# Designing a nanobody against a bacterial toxin

This site on a bacterial toxin poses a mixed chemical problem. Its helices display aromatic rings among acidic and basic side chains, with a short strand alongside. A binder has to cover the greasy surface while compensating any charged groups that it strips of water.

Target sequence: MLKYRLTEEAKEDLRRIYEYGYKEFGENLADEYFHSFFEAFIKIAESPLIYQSVDNIRLGYKRCPHRSDVIYYRINQDTIEIMAIIGGQDTDVWL

Starting nanobody: QVQLQESGGGLVQAGGSLRLSCAASGNIFRLSLMGWYRQAPGKEREFVAAIDSQGVDIYADSVKGRFTISRDNAKNTVYLQMNSLKPEDTAVYYCASGGGKYWGQGTQVTVSS

Co-folded model of the target and the binder:
Amino acid sequence: MLKYRLTEEAKEDLRRIYEYGYKEFGENLADEYFHSFFEAFIKIAESPLIYQSVDNIRLGYKRCPHRSDVIYYRINQDTIEIMAIIGGQDTDVWL
Amino acid sequence: QVQLQESGGGLVQAGGSLRLSCAASGNIFRLSLMGWYRQAPGKEREFVAAIDSQGVDIYADSVKGRFTISRDNAKNTVYLQMNSLKPEDTAVYYCASGGGKYWGQGTQVTVSS
């Protein structure tokens, strides 16, 4: 399993997602969703090469869908860098 | 069963510092996201800070630059170092894990002007 870190932009994305979830769905659901991202980061670090490459967006990036959001990351030597977490569309189930 | 025990709360003057501790029992501590939340009288509970098993930390905007979360895996303990305290930081502080499934009983922090 590789190590991982979050960029400041990715941390800001998580804060925004948490605040939105808290306001719209309440603390319990927001906490659960927030926690689930960290489980997703571990899964990415365990198998970093299985997710879709998105070189057409940014060279060297990969994407991991996570519920109604998408986690964008890159592999820098032996470290996973979580670069951004970007929300889905109006159809949300199929982001 | 996971049990969380907070300590380190108390009364402190504005501008002062406190360090909160959260001792966790059980194996879940090594693999889980640990966090601090707080609730002031008459307000909803709010997120303060979290740290994961690899030491990735994240903070609420209201405490960024003043508070530092850390963990000691050998002691199964998470810490919240609170500096430059303000009266607005007065609250009961809760340690939490498991996406909000496990909560401590809370420790009171009171910041006087």

None of these binders has been made or tested; all structures and outcomes are computed. Numbering is sequential along each chain and follows no antibody scheme. Residues belong to the binder unless marked as the target's, and each mutant is compared with the parent sequence, the best design up to that point.

1. With lysine in place of Ala50 and tryptophan in place of Asp52, the predicted interaction loses much strength against the parent sequence. In the CDR2 loop, Lys50 gains salt bridges to target Glu27 and Asp31, while Trp52 lies against target Phe34 and Phe38. However, the pose shifts, and hydrogen bonds to target Tyr4, Tyr22 and Asp31 disappear. The new contacts apparently cannot repay those losses.

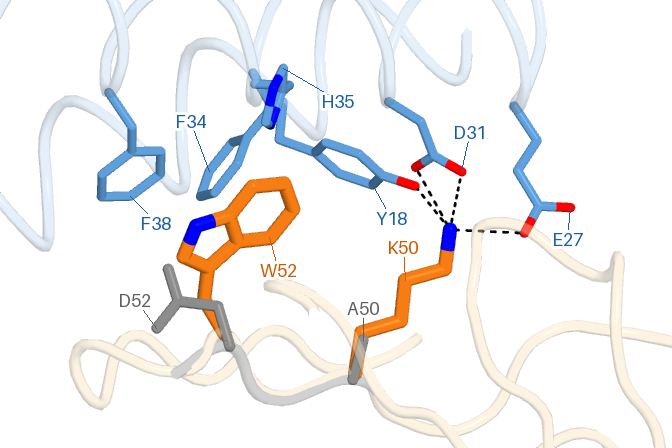
Lysine in place of Ala50 and tryptophan in place of Asp52 near target Glu27, Asp31 and Phe34, with old side chains gray, new ones orange and target residues blue. Here and below, any dashes link polar atoms that lie close in one sampled model; the text goes by what most predictions agree on, which may be fewer bonds.

2. In this model, leucine in place of Gly55 appears to leave the nanobody worse at binding. Neither residue makes a lasting target contact, so contacts do not explain the result. CDR2 may need a backbone shape that glycine adopts more easily.

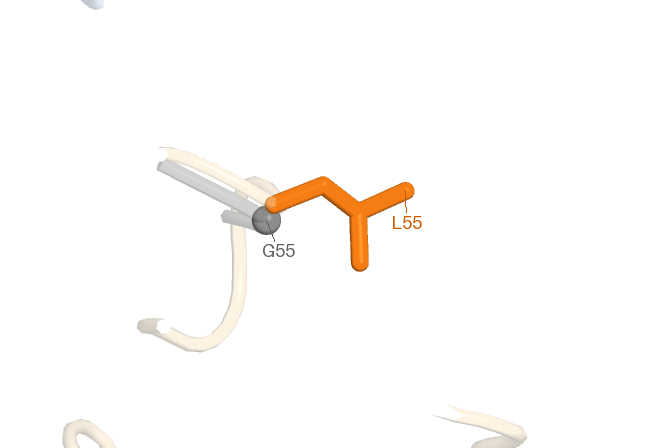
Leucine in place of Gly55, with no target residue close enough to draw.

3. With proline in place of Leu33 and threonine in place of Tyr59, predicted affinity is far lower. In the parent sequence, Leu33 of CDR1 rests against target Phe34, His35 and Phe38, and the Tyr59 backbone hydrogen-bonds to target Arg15. The mutant cannot be placed reliably. Proline may distort the loop, but either substitution could be responsible.

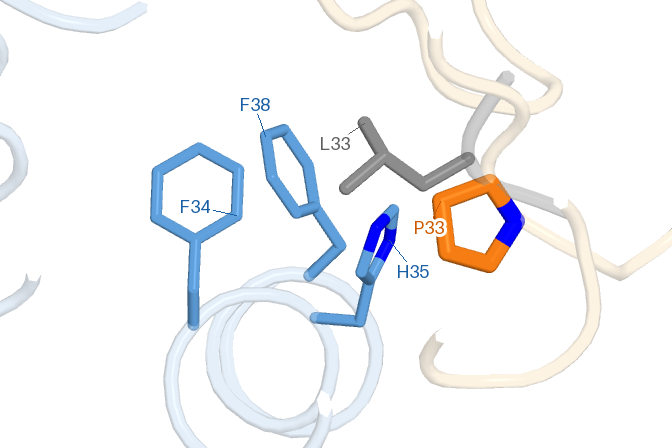
Proline in place of Leu33, beside target Phe34, His35 and Phe38.

4. Putting valine in place of both Ala50 and Ile58 is predicted to destabilize the complex greatly. Val50 meets target Phe34, which alanine only grazes, but position 58 and Leu33 both lose that ring, and Asp52 packs less against target Tyr4. Redistributing bulk within CDR2 seems to disturb the neighbouring fit.

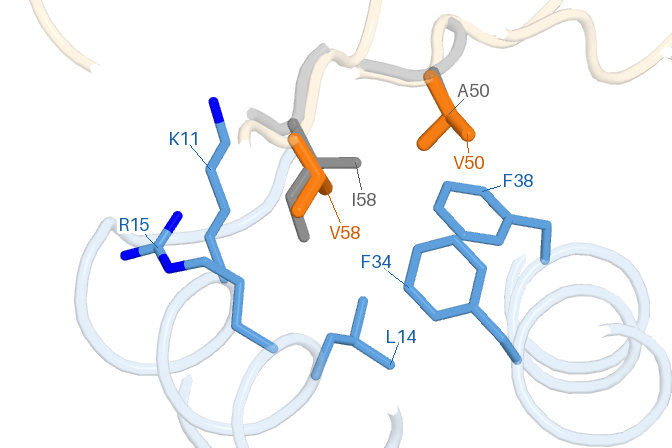
Valine in place of Ala50 and Ile58, near target Lys11, Leu14, Phe34 and Phe38.

5. With asparagine in place of Asp52, the modelled interaction loses considerable strength. Aspartate hydrogen-bonds to target Tyr4 and touches target Phe38, whereas the mutant has no dependable pose. Because the two side chains are nearly the same size, the charge or paired acceptor oxygens of the carboxylate probably matter.

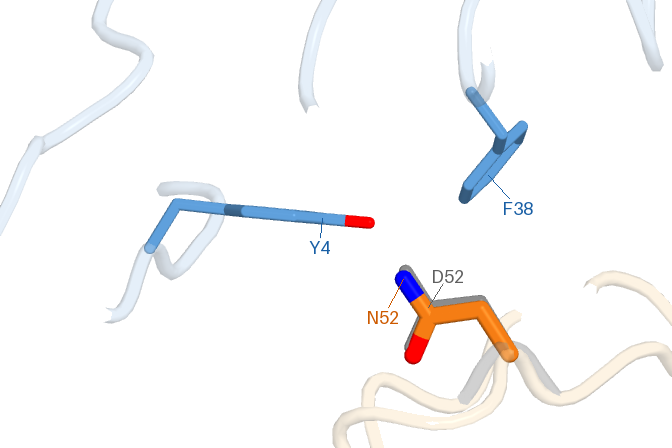
Asparagine in place of Asp52, overlaid on the parent pose beside target Tyr4 and Phe38.

6. In this model, phenylalanine in place of Asp52 and leucine in place of Gly100 appear to make binding far worse. No convincing complex emerges. Phenylalanine cannot supply the hydrogen bond to target Tyr4, a plausible cause, although the change in CDR3, where Gly100 just brushes target Asp31, could contribute.

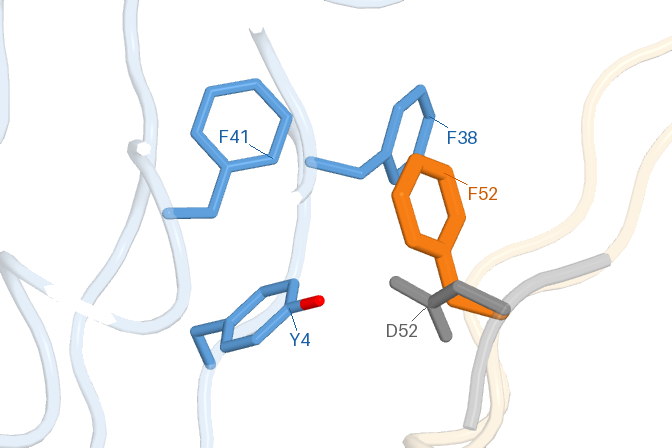
Phenylalanine in place of Asp52, overlaid on the parent pose near target Tyr4, Phe38 and Phe41.

7. With asparagine in place of Ser32, predicted affinity is higher. Serine at this CDR1 position has no consistent partner, while asparagine hydrogen-bonds to target Glu39. Its longer side chain probably brings a donor within reach of the carboxylate. This mutant becomes the parent sequence.

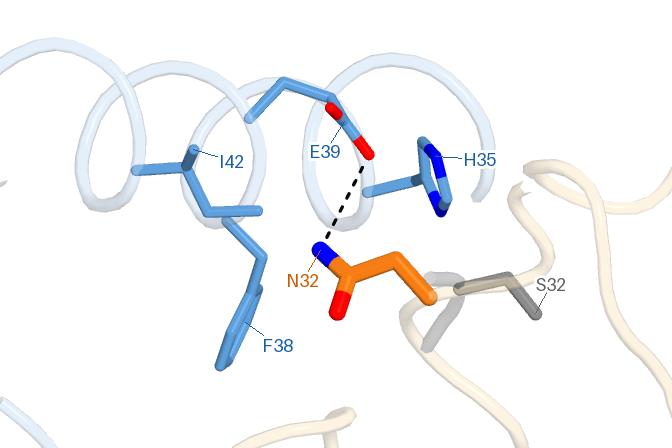
Asparagine in place of Ser32, near target His35, Phe38, Glu39 and Ile42.

8. Serine in place of Phe29 and histidine in place of Tyr59 together stabilize the modelled complex. The contacts offer no explanation: position 29 engages no target residue steadily, and position 59 keeps its backbone hydrogen bond to target Arg15. Both substitutions are carried forward.

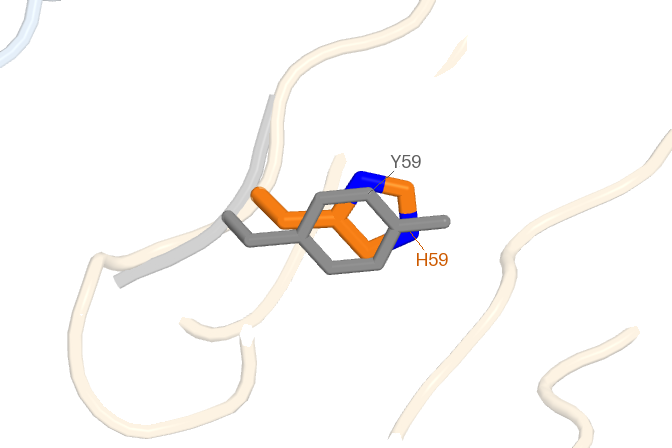
Histidine in place of Tyr59, with no target residue close enough to draw.

9. With lysine in place of Asn32 and glutamine in place of Ile58, the predicted interaction is far weaker. In the parent sequence, Asn32 hydrogen-bonds to target Glu39 and the backbone of target Phe38, while Ile58 nestles among target Lys11, Leu14 and Phe34. The mutant's placement is uncertain. A polar amide may suit that greasy niche poorly, though lysine could share the blame.

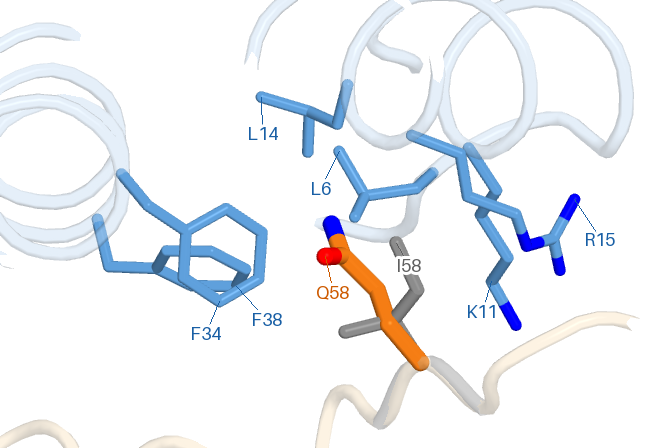
Glutamine in place of Ile58, overlaid on the parent pose near target Lys11, Leu14 and Phe34.

10. In this model, aspartate in place of Leu33 and tyrosine in place of Gly99 appear to leave a much poorer binder. No trustworthy pose remains. Aspartate would put charge against the target's aromatic patch, and tyrosine might crowd the spot where the Gly99 backbone hydrogen-bonds to target Glu32 and His35.

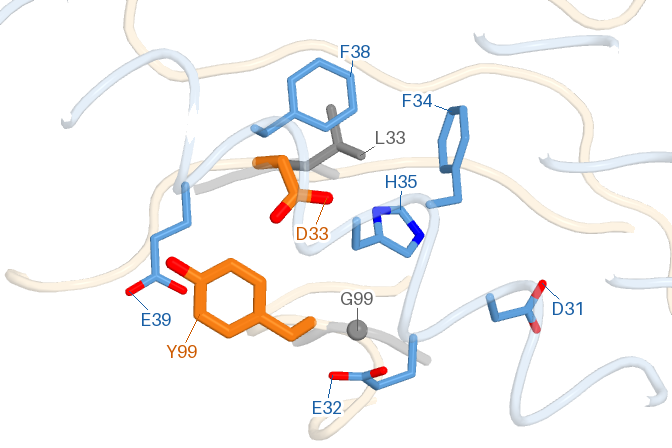
Aspartate in place of Leu33 and tyrosine in place of Gly99, near target Glu32, Phe34, His35 and Phe38.

11. With isoleucine in place of Gly98 and leucine in place of Gly100, computed affinity is higher. Both CDR3 glycines only skim the target. Ile98 now presses against target Asp31 and Phe34, while Leu100 merely grazes target His35. Elsewhere, Tyr37, Ala50 and Ile58 gain packing, although Asn32 loses its hydrogen bonds and Glu44 its packing against target Tyr22. Added nonpolar burial probably outweighs the losses, and the pair joins the parent sequence.

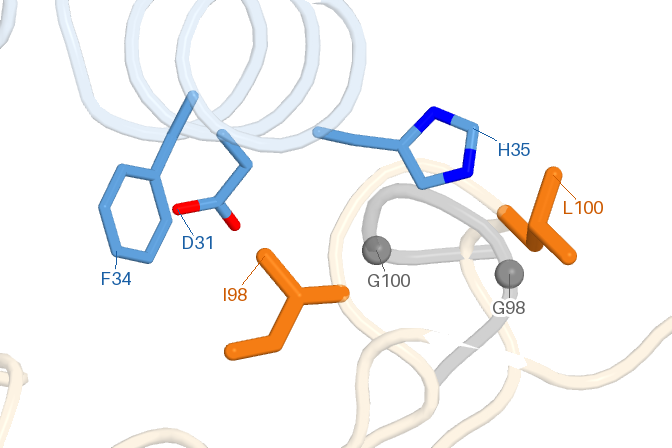
Isoleucine in place of Gly98 and leucine in place of Gly100, near target Asp31, Phe34 and His35.

12. Tryptophan in place of Leu33 and arginine in place of Ile98 are predicted to destabilize the complex severely. Both original side chains touch target Phe34, and the mutant cannot be positioned with confidence. A bulky ring, a charge in a nonpolar setting, or both may spoil the fit.

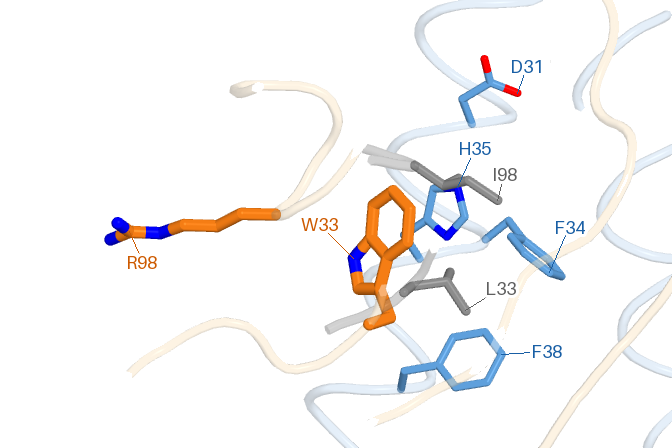
Tryptophan in place of Leu33 and arginine in place of Ile98, near target Asp31, Phe34, His35 and Phe38.

13. With alanine in place of Ile58 and leucine in place of Gly99, the computed interaction loses a great deal of strength. The pose becomes unreliable. Alanine is probably too short to span target Lys11, Leu14, Phe34 and Phe38 as isoleucine does, and leucine may lack room where Gly99 skims the target helix.

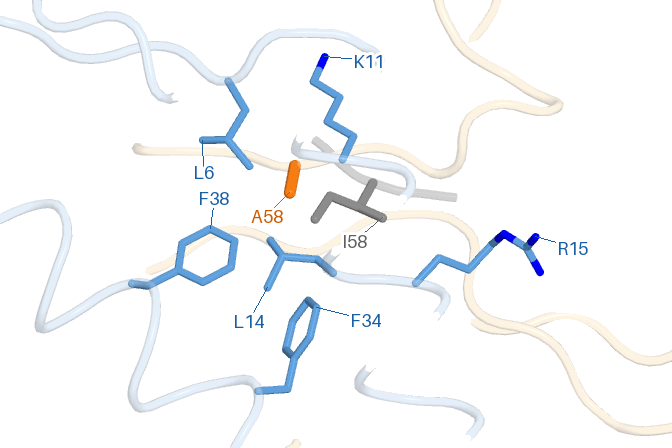
Alanine in place of Ile58, near target Lys11, Leu14, Phe34 and Phe38.

14. In this model, phenylalanine in place of Leu33 appears to leave the nanobody far worse at binding. The ring keeps contact with target His35 and Phe38 but loses target Phe34. Tyr37 also slips off target Glu27, and Ile58 off target Phe38. Hydrophobicity alone seems insufficient here, with leucine's shape fitting better than a flat ring.

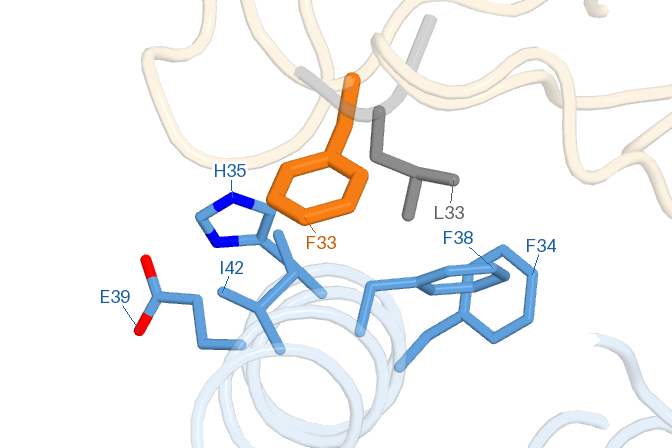
Phenylalanine in place of Leu33, beside target Phe34, His35 and Phe38.

15. With valine in place of Ile58, predicted affinity is about the same. Valine holds target Phe34 but gives up target Lys11, Leu14 and Phe38, and Tyr37 loses target Glu27, so those contacts look dispensable here. This casts suspicion on Val50 in mutant 4, although that mutant has a different background. The parent sequence keeps isoleucine.

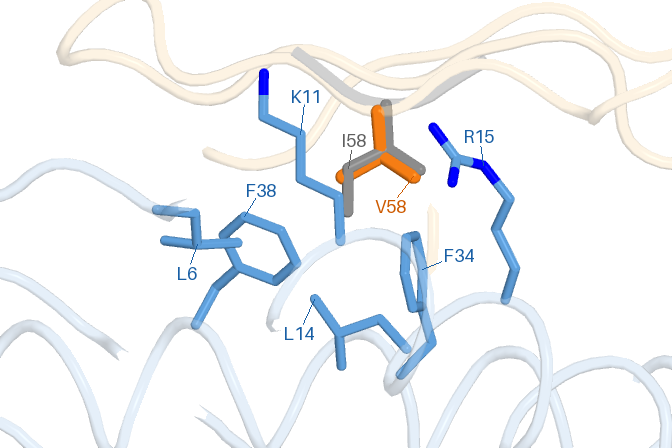
Valine in place of Ile58, near target Lys11, Leu14, Phe34 and Phe38.

16. Serine in place of Asp52 and glycine in place of Val56 strongly destabilize the modelled complex. No clear binding arrangement is found. Serine removes the carboxylate that bonds to target Tyr4, and glycine removes the side chain covering target Tyr4 and Leu6, so both may loosen the hold on the target's strand.

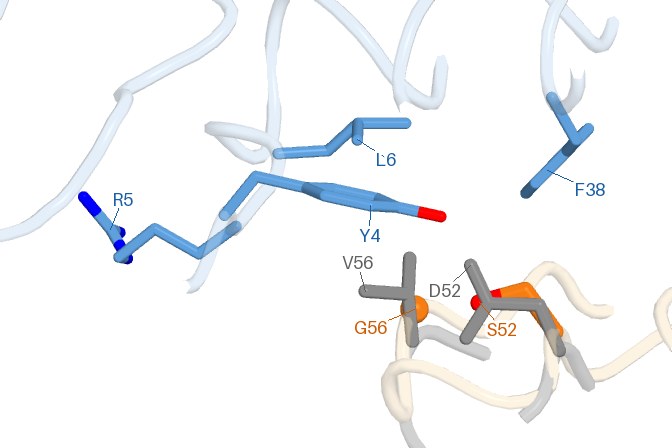
Serine in place of Asp52 and glycine in place of Val56, overlaid on the parent pose near target Tyr4, Leu6 and Phe38.

The best design is mutant 11, which carries Ser29, Asn32, His59, Ile98 and Leu100. Its interface is confidently modelled, and it is predicted to bind far better than the starting nanobody.

Final sequence: QVQLQESGGGLVQAGGSLRLSCAASGNISRLNLMGWYRQAPGKEREFVAAIDSQGVDIHADSVKGRFTISRDNAKNTVYLQMNSLKPEDTAVYYCASIGLKYWGQGTQVTVSS

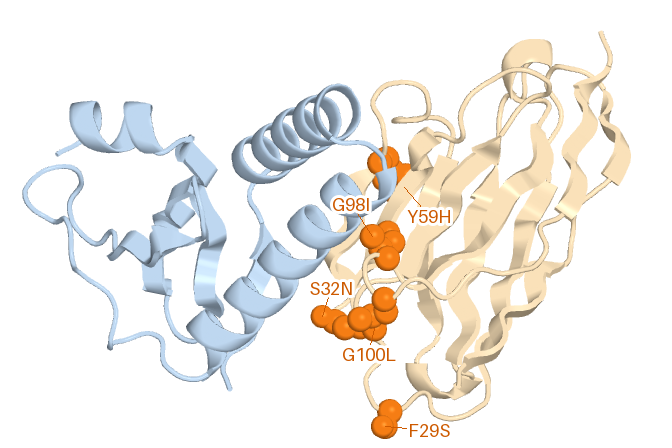
The final complex, with the target pale blue, the binder pale orange and side chains that differ from the start as orange spheres.

The predictions favor branched aliphatic side chains around target Phe34 and Phe38: leucine at 33, isoleucine or valine at 58, and Ile98 introduced together with Leu100. At the target's strand, they favor aspartate at 52 for its bond to target Tyr4, with Val56 packed alongside. Asparagine at 32 helps when introduced, although its hydrogen bonds do not persist.

Around this core lie contacts that no substitution probes. Phe47 covers target Tyr18 and Phe34, Tyr37 hydrogen-bonds to target Asp31, and Arg45, Asp57 and Asp61 form salt bridges with target Glu27, Lys11 and Arg15, respectively.

The clearest changes to avoid are phenylalanine at 33, leucine at 55 and loss of the carboxylate at 52. Paired substitutions also argue, less conclusively, against enlarging Ala50 or Gly99, putting a polar or very small residue at 58, or placing charge at 33 or 98. Overall, the models favor a closely fitted nonpolar cover for the aromatic patch that leaves the polar anchors in place.